Student: What surface does this nanobody cover on its target, a DUF2922 family protein from Enterococcus?

Target sequence: MTKLVAIFKTSEGKSHSWSYANPDTTKQPSEVKGLLERFAGLKLFKKDNVVLFDTVESAEYVETIETPIF

Starting nanobody: QLQLVESGGGLVQAGGSMRLSCAASGTLEDYVVGWHRQAPGKQRELVAKIFLDIEEYDDSVKGRFTISRDNTKNTVYLQMNSLKVEDTAVYYCAARSVSNPRIRYWGQGTQVTVSS

Here is the predicted structure of the unmutated complex.
């Protein structure tokens, strides 16, 4: 199982982690970075005048592998 | 060129539930997908939107409606619970490109009718 994990800052400067299961892993890293940066640039999601996804700090794929012993 | 096809609308009694589907012809990861509705004589209004799994709802439906997505089927859903007569409308799925926000696609709409 693969998740896309990103750290965003709000417009108040607070960091928060966001993760997304089963992302399209055929994209190049630069394409993923560009998408997340453009998303944050649009400022589409707000609560009480605070932009929730104001800037993206980092992103990574996290893969979980379960290998049975028996 | 992304195509969107809504389904799942129909007649339902007040208090009932219904799930709408928006099937896309390609991946929706690059898009903010929204459900909009237009009641007779009213302007079209945003009901809910989702980017990846980040969700936002209009206050009139919060707690009753849930937007979700299934990436394996390129499909976005609207689960509507505790339906009211005022939820009667044509429901449209829309997708707006994050990479080029001027690009926006609409489905043809599905009628939802809530009877008392």

Tutor: The modelled site spans the target's helical residues L35, R38, F39 and L42, strand residues W18, S19 and Y20, and loop residues D24, K27, L44, F45, K46 and F53. All structures and outcomes here are computed, not measured. Numbering runs sequentially along each chain, not by an antibody scheme.

Student: What does P to E at position 101, in the binder's CDR3, do?

Tutor: It is predicted to be tolerated, with no gain. E101 rests against target L42, but the starting pose is too uncertain for comparing contacts. The start remains the reference, our best design so far.

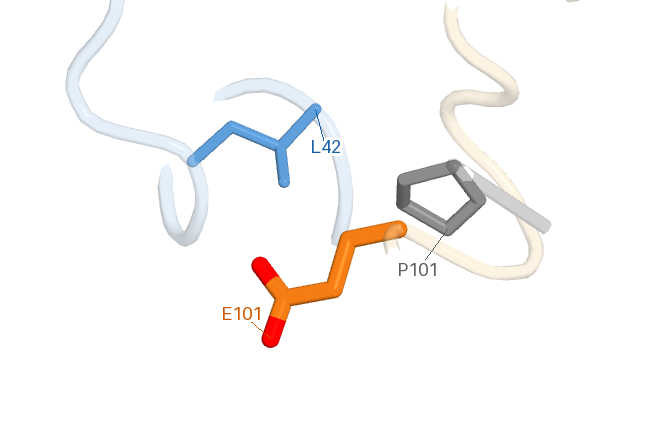
P to E at position 101 beside target L42, with the old side chain gray, the new orange and target residues blue. Dashes in these pictures mark polar contacts in a single prediction; the text follows the consensus of the predictions, so the two can differ.

Student: And F to R at position 51 in CDR2, with V to L at position 98 in CDR3?

Tutor: Predicted binding is weaker. Neither design has a reliable pose, so contacts cannot explain it, and neither mutation can be blamed alone.

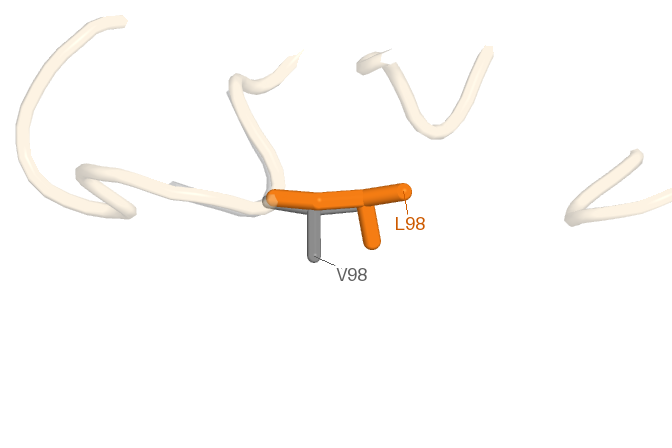
V to L at position 98, with the old binder overlaid on the new pose and no target residue near enough to draw.

Student: What about S to G at position 99, in CDR3?

Tutor: The prediction is essentially unchanged, so the reference stays. The flexible glycine only grazes target R38.

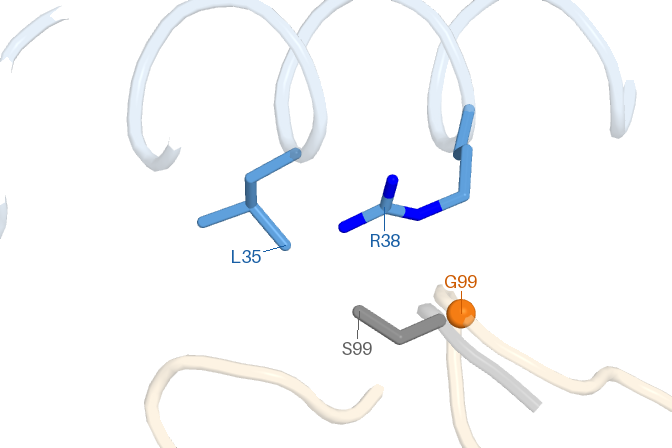
S to G at position 99, with target L35 and R38.

Student: Suppose we pair D to N at position 30, in CDR1, with F to I at position 51.

Tutor: That step is predicted to be damaging. It removes a charge and an aromatic ring, but with both poses uncertain, the cause is unclear.

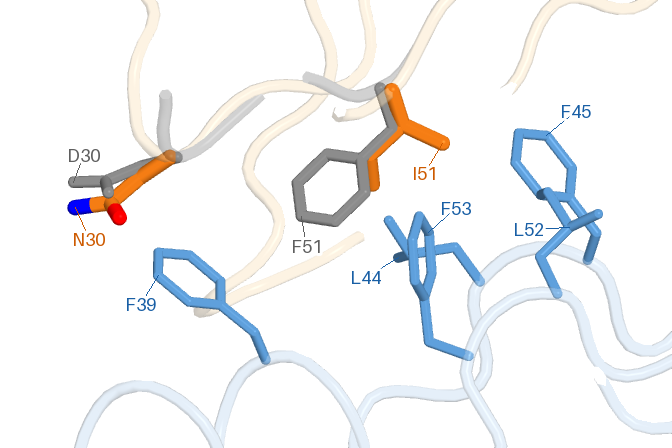
F to I at position 51 and D to N at position 30, with the old binder overlaid on the new pose, near target F39, L44 and F45.

Student: How does S to P at position 99 fare?

Tutor: It is predicted to be advantageous and becomes the reference. Serine had no dependable placement, whereas P99 sits against target L35. Since glycine brings no gain here, proline may help by stiffening the loop or by offering leucine a nonpolar ring.

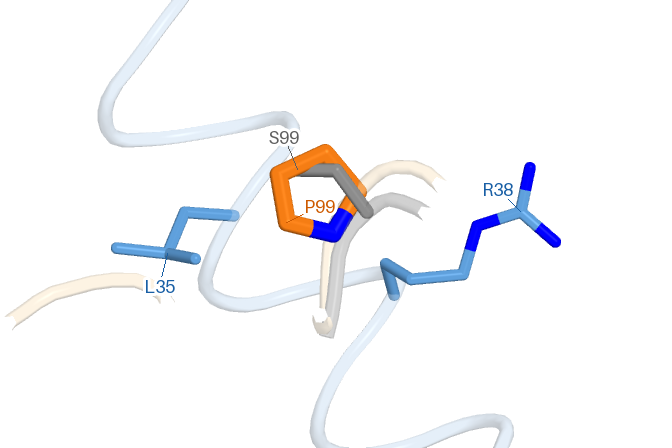
S to P at position 99, with target L35 and R38.

Student: In CDR2, what about K to V at position 49 plus I to Y at position 50?

Tutor: Predicted binding weakens. In the reference, K49 hydrogen-bonds to the target's L44 backbone and lies against L44 and F45, while binder I50 just brushes F45. The variant has no trustworthy pose, and either mutation could be responsible.

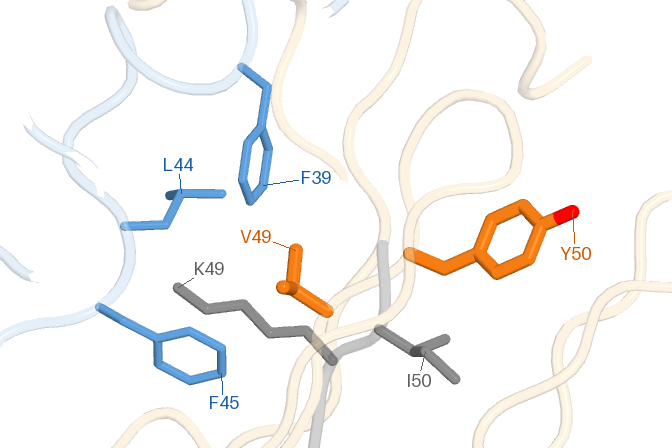
K to V at position 49 and I to Y at position 50, with target F39, L44 and F45.

Student: And L to V at position 52, in the same loop?

Tutor: This is predicted to be damaging. Binder L52 nestles against target W18 and Y20, and with valine the pose becomes uncertain. The shorter side chain may not reach those rings well.

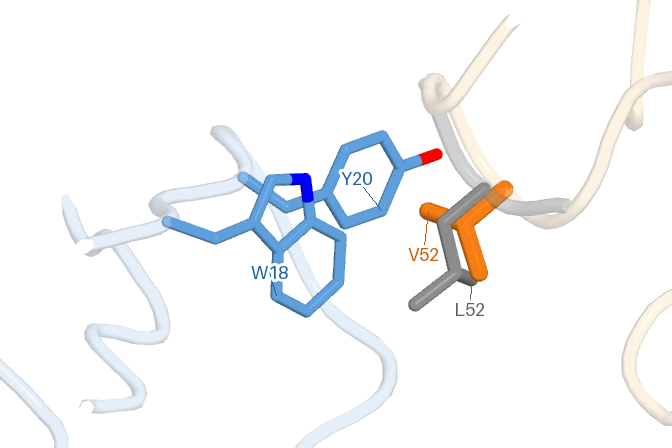
L to V at position 52, with target W18 and Y20.

Student: What does E to K at position 29, in CDR1, do?

Tutor: It is predicted to be neutral and is not carried forward. E29 contacts target D24 and hydrogen-bonds to its backbone, despite their like charges. Lysine removes that repulsion but hardly reaches D24, and binder N71 loses its hydrogen bond to target Y20. These effects may cancel.

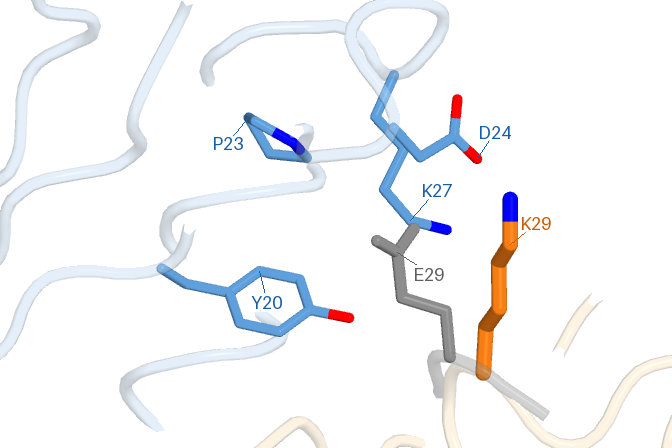
E to K at position 29, with target Y20, D24 and K27.

Student: How about D to N at position 53, in CDR2?

Tutor: Predicted binding is far stronger, making this the reference. D53 already hydrogen-bonds to target W18 and leans on Y20. Asparagine keeps both contacts, packs against W18 and adds a hydrogen bond to the target's S19 backbone. Unlike aspartate, its side chain can donate hydrogen bonds, and a neutral amide probably suits these aromatic surroundings better.

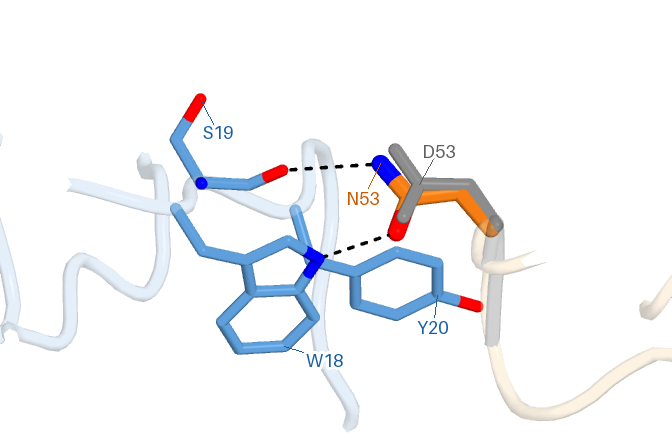
D to N at position 53, with target W18, S19 and Y20.

Student: And E to V at position 56, also in CDR2?

Tutor: The mutation is predicted to be severely damaging. Both residues contact target F45, but valine loses glutamate's hydrogen bond to the target's K46 backbone. Nonpolar contact alone seems insufficient here.

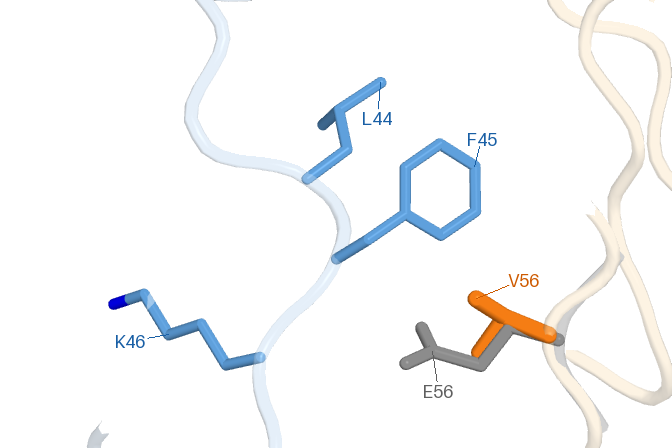
E to V at position 56, with target L44, F45 and K46.

Student: What happens with E to T at position 55 in CDR2 and R to L at position 96 in CDR3?

Tutor: Together they are predicted to be advantageous, and both enter the reference. Before and after, position 55 only skims target F45, and position 96 skims target L42 and L44. Elsewhere, binder V32 gains contact with F45. Shedding charges beside this hydrophobic patch may help, but neither mutation earns separate credit.

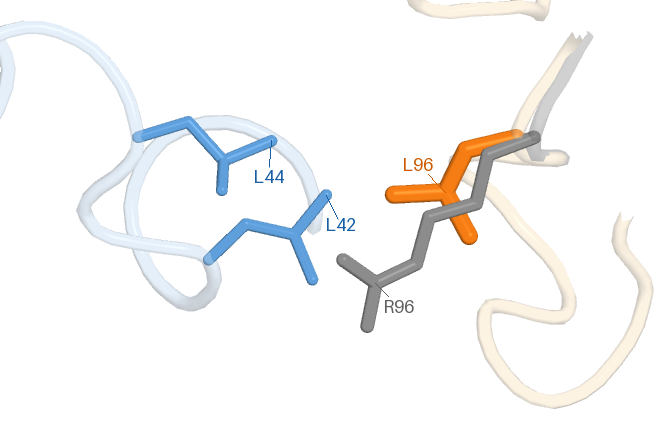
R to L at position 96, with target L42 and L44.

Student: What about F to W at position 51, combined with E to V at position 56?

Tutor: Predicted binding is much weaker. Tryptophan keeps phenylalanine's contacts with target L35, F39 and F45 and adds L36, while valine again loses the backbone bond to target K46. Binder R69 gains a hydrogen bond to target Y20, and binder D30 leaves L35. The valine is very costly alone, so tryptophan's own effect is unresolved.

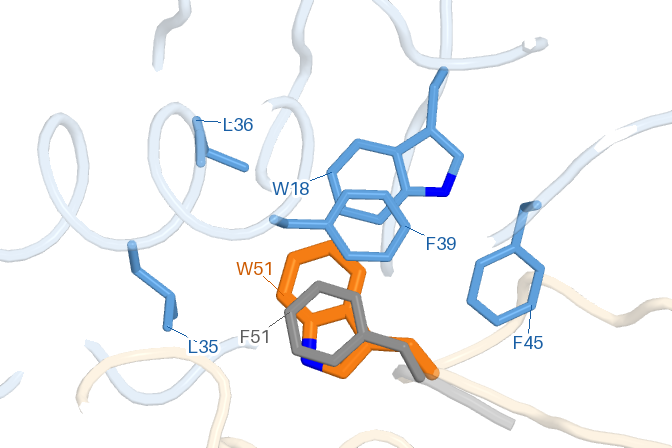
F to W at position 51, with target L35, L36, F39 and F45.

Student: And L to S at position 96?

Tutor: That is predicted to be damaging. Leucine lightly touches target L42 and L44, whereas serine makes no lasting contact, and binder V32 loses target F45. Leucine may therefore support the neighbouring packing.

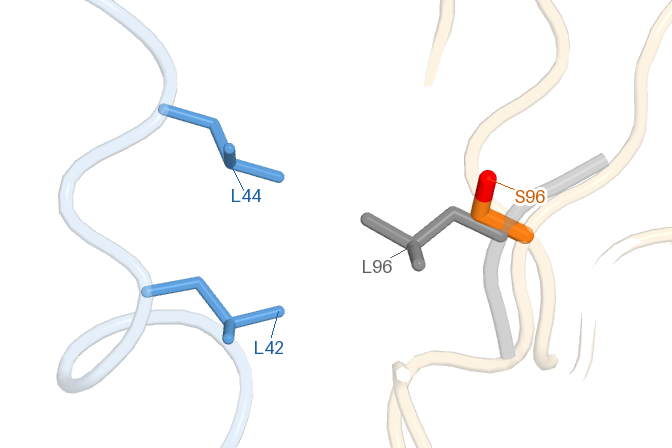
L to S at position 96, with target L42 and L44.

Student: What does K to V at position 49 do alone?

Tutor: It sharply weakens predicted binding. Valine still meets target F45 but loses both the packing and the backbone bond with target L44. Binder V32 and F51 also lose F45, and binder E56 loses its bond to target K46. The long lysine appears to hold this region together.

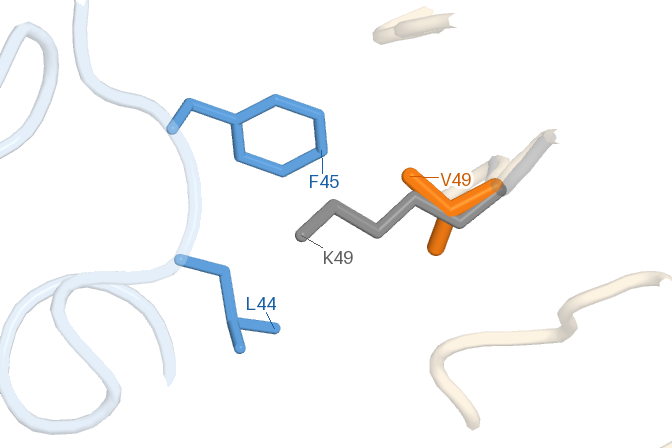
K to V at position 49, with target L44 and F45.

Student: And D to N at position 30 by itself?

Tutor: It is predicted to be tolerated, leaving the reference in place. A salt bridge with target K27 becomes a hydrogen bond, and contact with target L35 persists, so the charge seems dispensable.

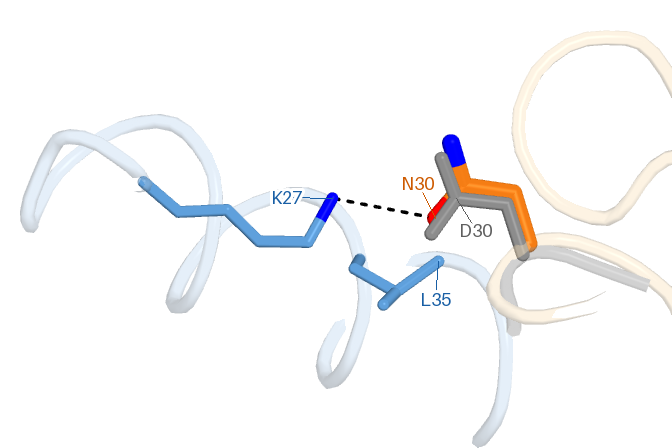
D to N at position 30, with target K27 and L35.

Student: What about D to E at position 30?

Tutor: Predicted binding holds about level, so D30 stays. The longer glutamate preserves the salt bridge with target K27 and the contact with L35, suggesting some freedom in length.

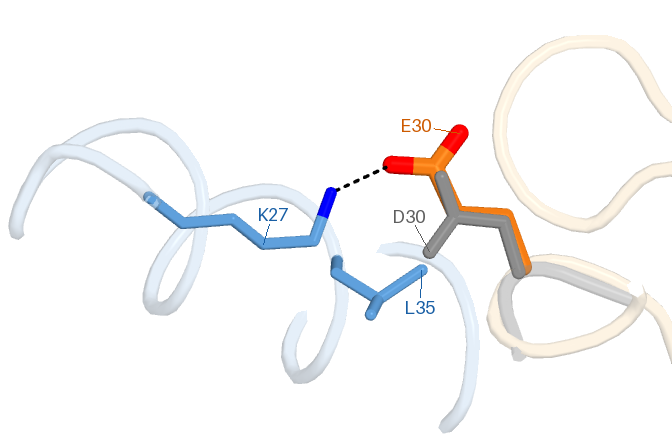
D to E at position 30, with target K27 and L35.

Student: Which design ranks best overall?

Tutor: The one carrying D to N at position 53, E to T at position 55, R to L at position 96 and S to P at position 99. Its predicted binding is far stronger than the start's, and its interface is modelled with confidence.

Its sequence: QLQLVESGGGLVQAGGSMRLSCAASGTLEDYVVGWHRQAPGKQRELVAKIFLNITEYDDSVKGRFTISRDNTKNTVYLQMNSLKVEDTAVYYCAALSVPNPRIRYWGQGTQVTVSS

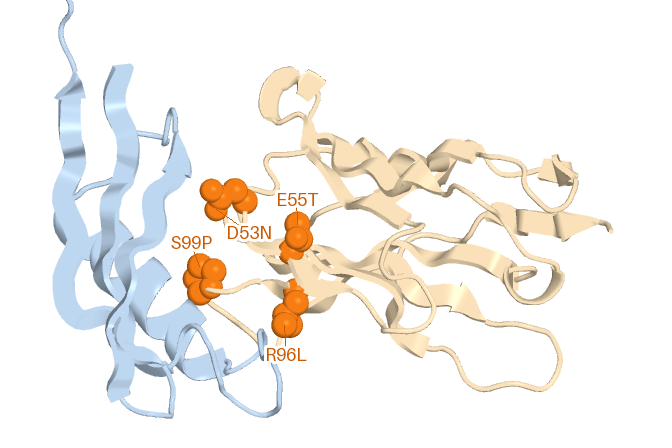
The whole complex, with the target pale blue, the binder pale orange and side chains differing from the start as orange spheres.

Student: So what does this target want from a binder?

Tutor: The predictions favor hydrophobic packing secured by hydrogen bonds to the target's backbone, largely from CDR2. Binder F51, I54 and V32 cover the patch around target F45, while binder V98, P99 and P101 meet the helical residues, and binder L52 lies against target W18 and Y20.

For the backbone bonds, they favor a long lysine at binder position 49, a neutral amide at 53 and glutamate at 56. They also prefer proline at 99, and leucine at 96 alongside threonine at 55. Position 30 accepts D, E or N facing target K27. They disfavor valine at 49, 52 or 56 and serine at 96, all of which shorten a side chain that reaches the target.